# Fitting a nanobody to a transglutaminase-like protein from Bacillus

A surface that mixes hydrocarbon with charge poses a double problem: a binder must cover the nonpolar side chains without cutting polar groups off from water or another partner. The site on this Bacillus transglutaminase-like superfamily protein was such a surface, built from helices and strands, with leucines and phenylalanines among lysines, glutamate and asparagines.

Target sequence: MLKVRVQVFLLLFYIDYLLDKKGLKETCEWIKTKKRKVTQDSVKPEELYKICEIIQTACNKHFLKDKALCLHQSLVGYYILSKNGYNVNMCVGASKVNFTAHAWIEFQERVINDTPDVKEAHNVLFSI

Starting nanobody (VHH): QVKLQQSGGGLVQPGGSLRLSCAASESIPGLYAMGWYRQAPGNQRELVATIPNFGRTYYADSVKGRFTISRDNAKNTVYLQMNNLEPGDTAVYYCNLAVLGADLSLTRYWGQGTQVTVSS

Modelled complex:
Amino acid sequence: MLKVRVQVFLLLFYIDYLLDKKGLKETCEWIKTKKRKVTQDSVKPEELYKICEIIQTACNKHFLKDKALCLHQSLVGYYILSKNGYNVNMCVGASKVNFTAHAWIEFQERVINDTPDVKEAHNVLFSI
Amino acid sequence: QVKLQQSGGGLVQPGGSLRLSCAASESIPGLYAMGWYRQAPGNQRELVATIPNFGRTYYADSVKGRFTISRDNAKNTVYLQMNNLEPGDTAVYYCNLAVLGADLSLTRYWGQGTQVTVSS
């Protein structure tokens, strides 16, 4: 638990740097190179909710909290979970109502870092 | 300003096939997705399929296994191969380009629309 909070603290600065200097596509490409071979696919999605809650809390208490919104939090979560062998996907979608973009993480078809209805409220634009 | 030029469509019998094309007027930097939405009379516009320049393709459940989206990067063009068409596929099909900024800003472009009619 403490280890995850330290990871989030350091990683959030680096991901923000990559987004600023390289852009979203290159940041996503870099994160995928850190993905570990899946070794933990028997875990239920509910067990990952706690990890995502810790990540969200750490982002909300970070120096970058005003920028660390759904995109940063999902990128950080995707990095940490993928590096630890969980087969997660990060999705970005456009709201069916007002076309604003939103990012979230799925595990076994379940949203794990946001309310479940976010998946039905958006049209997916891309996923990694 | 990017423009999307659609081609293809038309009238086909049930079980038939059509191929839609959508060409962007210029190459798009950064992270983006192209794809199709469709709108039947009296219905809301719905997602059919998307293909990003990085990551996975997506298909609506109603077209999965029958429609295939693909891209030719050299031509800035995406294609929708529609097989085993059903009367329920009748709609105006709109090409869409969505460009995502690093701040999650979304800029969207739409093609002019093309009619697909599946009728016996």

Every structure and outcome here was computed, and none was measured in a laboratory. Numbering runs sequentially along each chain and follows no antibody scheme.

The nanobody's CDR1 and CDR2 loops met the target's helical residues Leu24 to Lys32 and its strand from Asn123 to Ile128, while CDR3 extended toward the target's Leu19, Leu71 and Phe99. Each candidate carried one replacement and was compared with the reference, the best design up to that point.

## 1. L31V

In CDR1, the binder's Leu31 rested against the target's Leu24, Lys25 and Phe126. Shortening it to valine was predicted to be harmful. Val31 kept those partners, but contacts with the target's Lys25, Lys32 and Leu19 disappeared elsewhere in the binder. Leucine's reach and shape may have helped to seat the other loops.

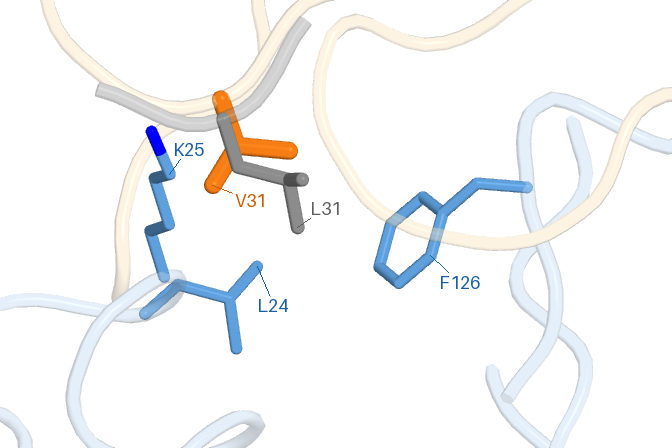
L31V beside the target's Leu24, Lys25 and Phe126, with the old side chain gray, the new one orange and target residues blue. Each close-up shows one of several predicted models, with close polar atoms joined by dashes; a bond that most other predictions lack is treated as absent in the text.

## 2. G55R

The binder's Gly55, in CDR2, only grazed the target's Ser127 and Ile128. With arginine there, the candidate ranked far lower, and no reliable pose emerged. The loop may have lacked room for a long side chain, or needed a backbone conformation that glycine adopts easily.

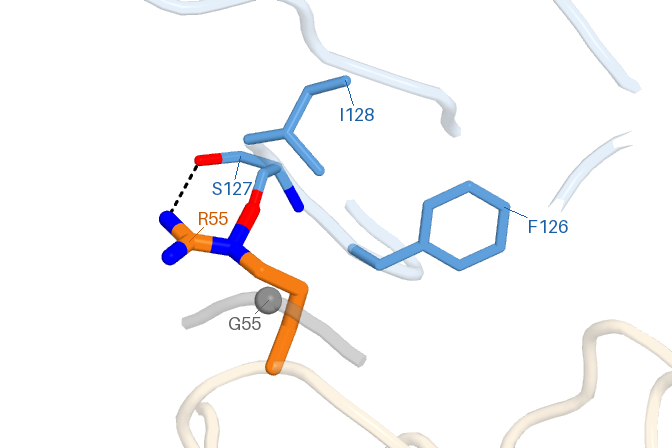
G55R near the target's Phe126, Ser127 and Ile128.

## 3. P52Y

Tyrosine replaced the binder's Pro52, a CDR2 residue lying against the target's Phe126. The predicted effect was strongly negative, and the binder could not be placed with confidence. Although aromatic rings often pair well, the compact proline probably both fitted this space and held the loop in shape.

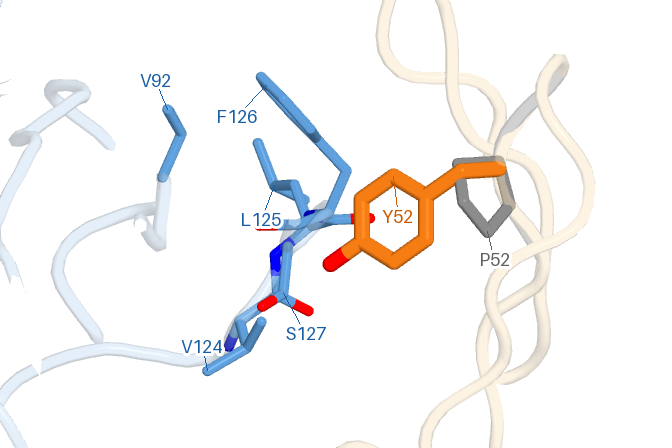
P52Y laid onto the reference pose, with the target's Val92 and Val124 to Ser127.

## 4. G55L

Leucine was tried in place of the binder's Gly55, at the fringe of the target's Ser127 and Ile128. This candidate was expected to be a much weaker binder, and its pose was uncertain. Since a neutral side chain fared like arginine, bulk or backbone geometry was a likelier cause than charge.

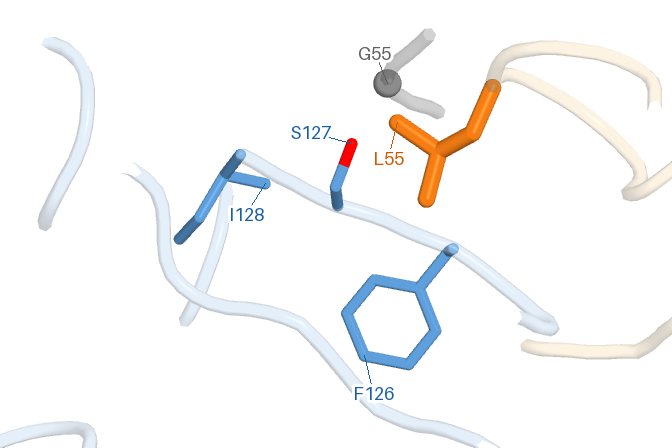
G55L near the target's Phe126, Ser127 and Ile128.

## 5. N53G

The binder's Asn53, in CDR2, leaned on the target's Lys25. Removing its side chain was predicted to be very damaging. Gly53 made no consistent contact, and the neighboring Phe54 also lost Lys25, although the binder's Leu106 gained the target's Ala101. Asparagine may have steadied the loop against the helix.

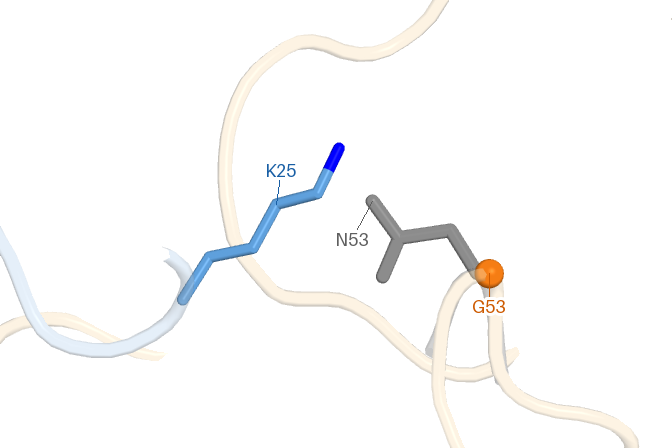
N53G beside the target's Lys25.

## 6. R56T

Arg56 of CDR2 formed a hydrogen bond to the target's Asn89 and a backbone-to-backbone one with Ser127. Threonine was predicted to be tolerated, ranking about level with the reference, which was retained. Thr56 lost Asn89, kept the backbone pairing and added a hydrogen bond to the Ser127 backbone. Either the new bond offset the loss or the main chain mattered most here.

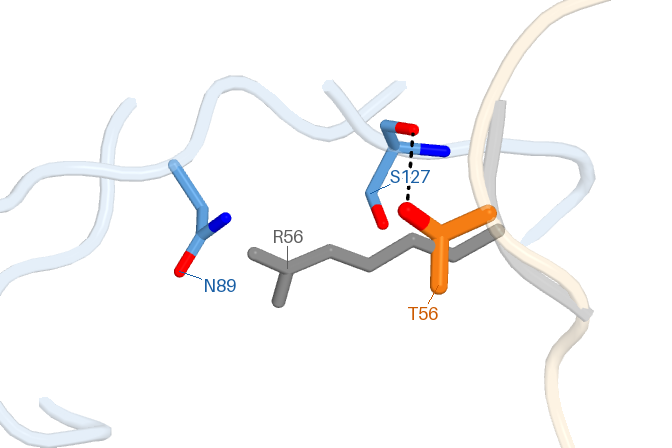
R56T with the target's Asn89 and Ser127.

## 7. N53I

Isoleucine, branched and nonpolar, took the place of the binder's Asn53 against the target's Lys25. The candidate ranked far lower and had no dependable pose. Together with the glycine result, this suggested that the position relied on asparagine's polar amide or backbone preferences, beyond simply filling space.

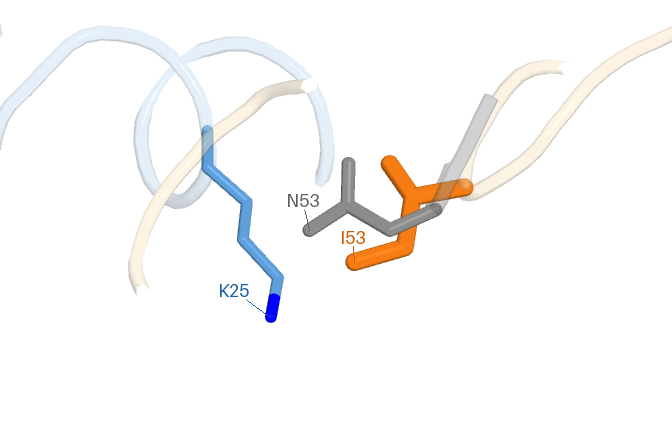
N53I beside the target's Lys25.

## 8. G55Y

The binder's Gly55, in faint contact with the target's Ser127 and Ile128, became tyrosine. The predicted effect was negative, though milder than with arginine or leucine.

The pose shifted, and Tyr55 lay across the target's Val124, Leu125 and Ser127. The binder's Pro52 moved from Phe126 to Leu125, its Phe54 gained Phe126 but lost Cys28, its Asn53 left Lys25, and its Thr50 formed a hydrogen bond to Asn123. The ring apparently found room only by drawing CDR2 partly off the helix.

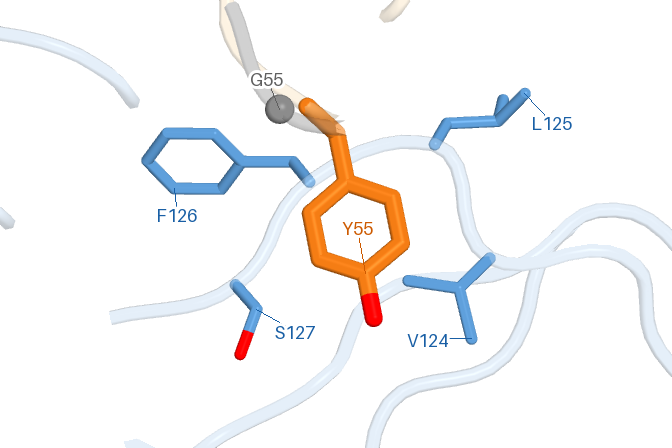
G55Y with the target's Val124 to Ser127, the old binder laid onto the new pose.

## 9. R108N

In CDR3, the binder's Arg108 lay against the target's Phe99. Asparagine was predicted to be helpful, and this candidate became the reference. Asn108 still touched Phe99, and the binder's framework residue Trp110 now joined it, while its Leu100 lost the target's Phe126. The shorter, neutral side chain may have let the two aromatic rings approach each other.

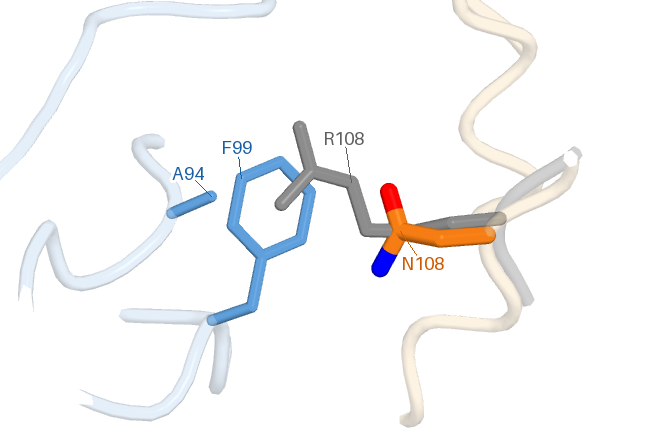
R108N with the target's Ala94 and Phe99.

## 10. L31R

On the R108N background, arginine replaced the binder's Leu31, which touched the target's Leu24, Lys25 and Phe126. A much weaker binder was expected, and no trustworthy pose was found. Arginine would have brought positive charge into a largely nonpolar pocket beside a lysine. With the valine result, this pointed to a need for both leucine's shape and its hydrophobicity.

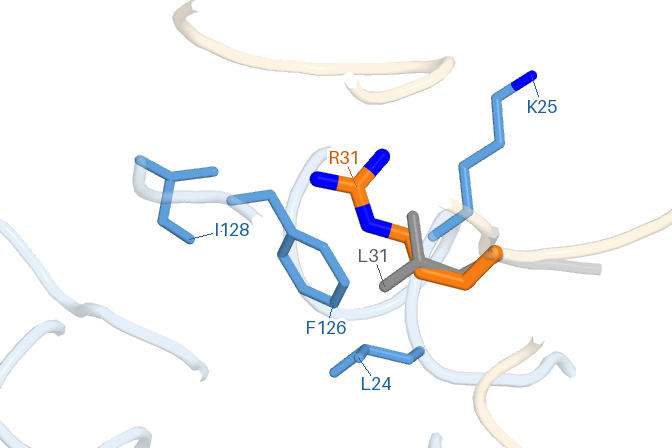
L31R among the target's Leu24, Lys25, Phe126 and Ile128.

## 11. L106K

Leu106 of CDR3 sat among the target's Ala94, Phe99, Ala101 and Leu125. Exchanging it for lysine was predicted to be very harmful. The binder took a different pose, with Lys106 hydrogen-bonded to the target's Thr100 and to the backbone of its Asn98. The original nonpolar pocket probably offered nothing to satisfy a charged amine.

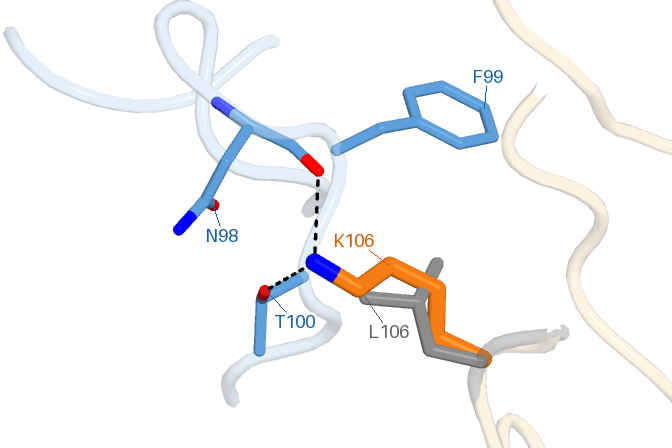
L106K with the target's Asn98, Phe99 and Thr100, the old binder laid onto the new pose.

## 12. G101P

The binder's Gly101, in CDR3, just brushed the target's Leu24. With proline, the candidate ranked higher and became the reference, carrying R108N along. Pro101 was equally marginal to the interface, and the binder's Leu100 lost the target's Val92, so contacts did not explain the gain. Proline may have stiffened the loop in a suitable conformation.

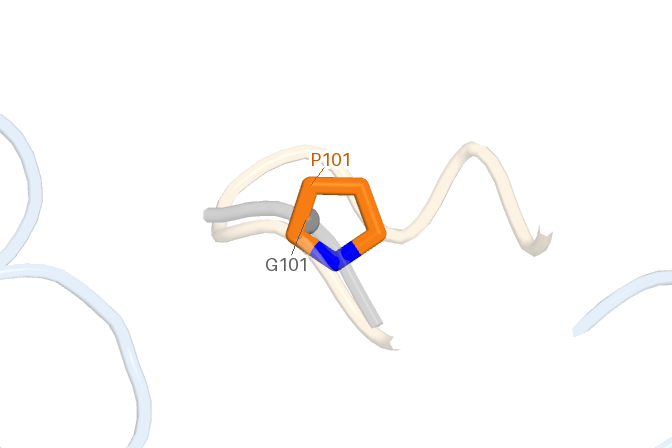
G101P, with no target residue close enough to be drawn.

## 13. A102G

The methyl group of the binder's Ala102, in CDR3, met the target's Leu19. Deleting it from R108N/G101P was predicted to be damaging. Gly102 only skimmed the target's Leu19, Leu24 and Leu71. The binder's Leu100 regained Val92, but its Phe54 lost a contact with Phe126. A small hydrophobic contact had probably been traded for unwanted flexibility.

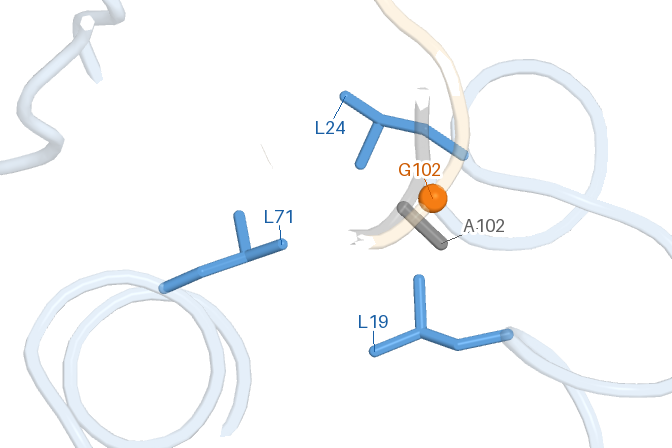
A102G near the target's Leu19, Leu24 and Leu71.

## 14. A102L

The binder's Ala102, next to the target's Leu19, was enlarged to leucine. The predicted effect was strongly negative. Leu102 reached the target's Leu19, Gly23 and Leu24, and Phe126 changed partners from the binder's Phe54 to its Leu100. Despite the wider contact, leucine probably crowded a recess that glycine had underfilled.

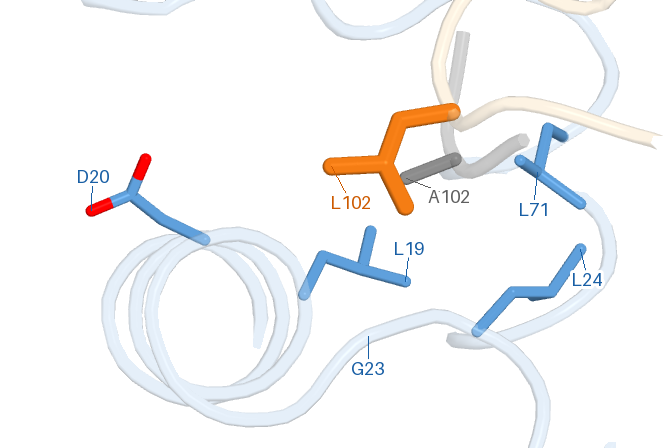
A102L with the target's Leu19, Asp20, Gly23, Leu24 and Leu71.

## 15. L100I

In the reference, Leu100 of CDR3 lay on the target's Leu125. Its isomer isoleucine was predicted to be advantageous and was kept. Ile100 had the same partner, so contacts left the gain unexplained. Branching next to the backbone may have restrained the loop or improved the fit.

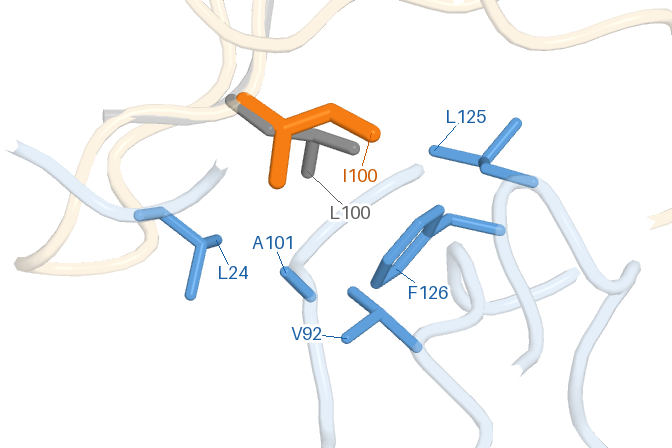
L100I with the target's Leu24, Val92, Ala101, Leu125 and Phe126.

## The resulting design

The best design overall, L100I/G101P/R108N, ranked far higher than the start and had a confidently predicted interface. All three replacements lay in CDR3.

Final sequence: QVKLQQSGGGLVQPGGSLRLSCAASESIPGLYAMGWYRQAPGNQRELVATIPNFGRTYYADSVKGRFTISRDNAKNTVYLQMNNLEPGDTAVYYCNLAVIPADLSLTNYWGQGTQVTVSS

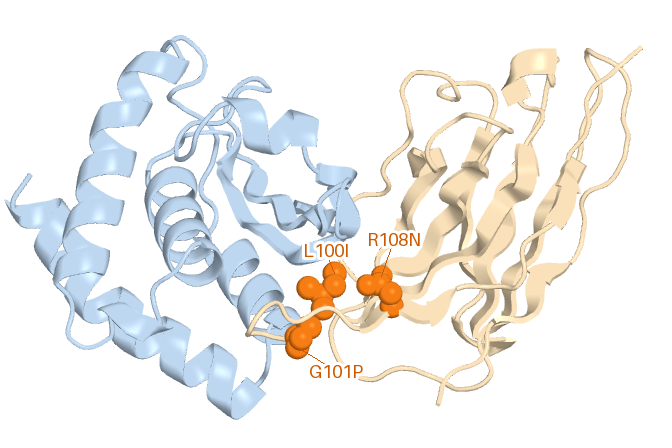
The whole final complex, with the target pale blue, the binder pale orange and the side chains that differ from the start as orange spheres.

## What the target asked of a binder

The predictions favored closely fitted nonpolar side chains at the binder's main contacts: Leu31 against the target's Leu24, Lys25 and Phe126, Ala102 against Leu19, Ile100 against Leu125, and Leu106 among Ala94, Phe99, Ala101 and Leu125. The binder's Phe54 spanned Lys25 to Lys32 and Phe126, and its Leu104 covered Leu71, though neither was varied.

In CDR2, the predictions favored keeping Pro52, Asn53 and Gly55, while position 56 accepted arginine or threonine with its backbone bond to the target's Ser127 intact. In CDR3, they favored proline at 101 and the short, neutral Asn108, which shared the target's Phe99 with the framework's Tyr37 and Trp110.

The changes to avoid, on this computed evidence, were positive charge at binder positions 31 and 106, bulk at 52, 55 and 102, trimming at 31, 53 and 102, and isoleucine at 53. Fit and loop shape appeared to count for more than added contact.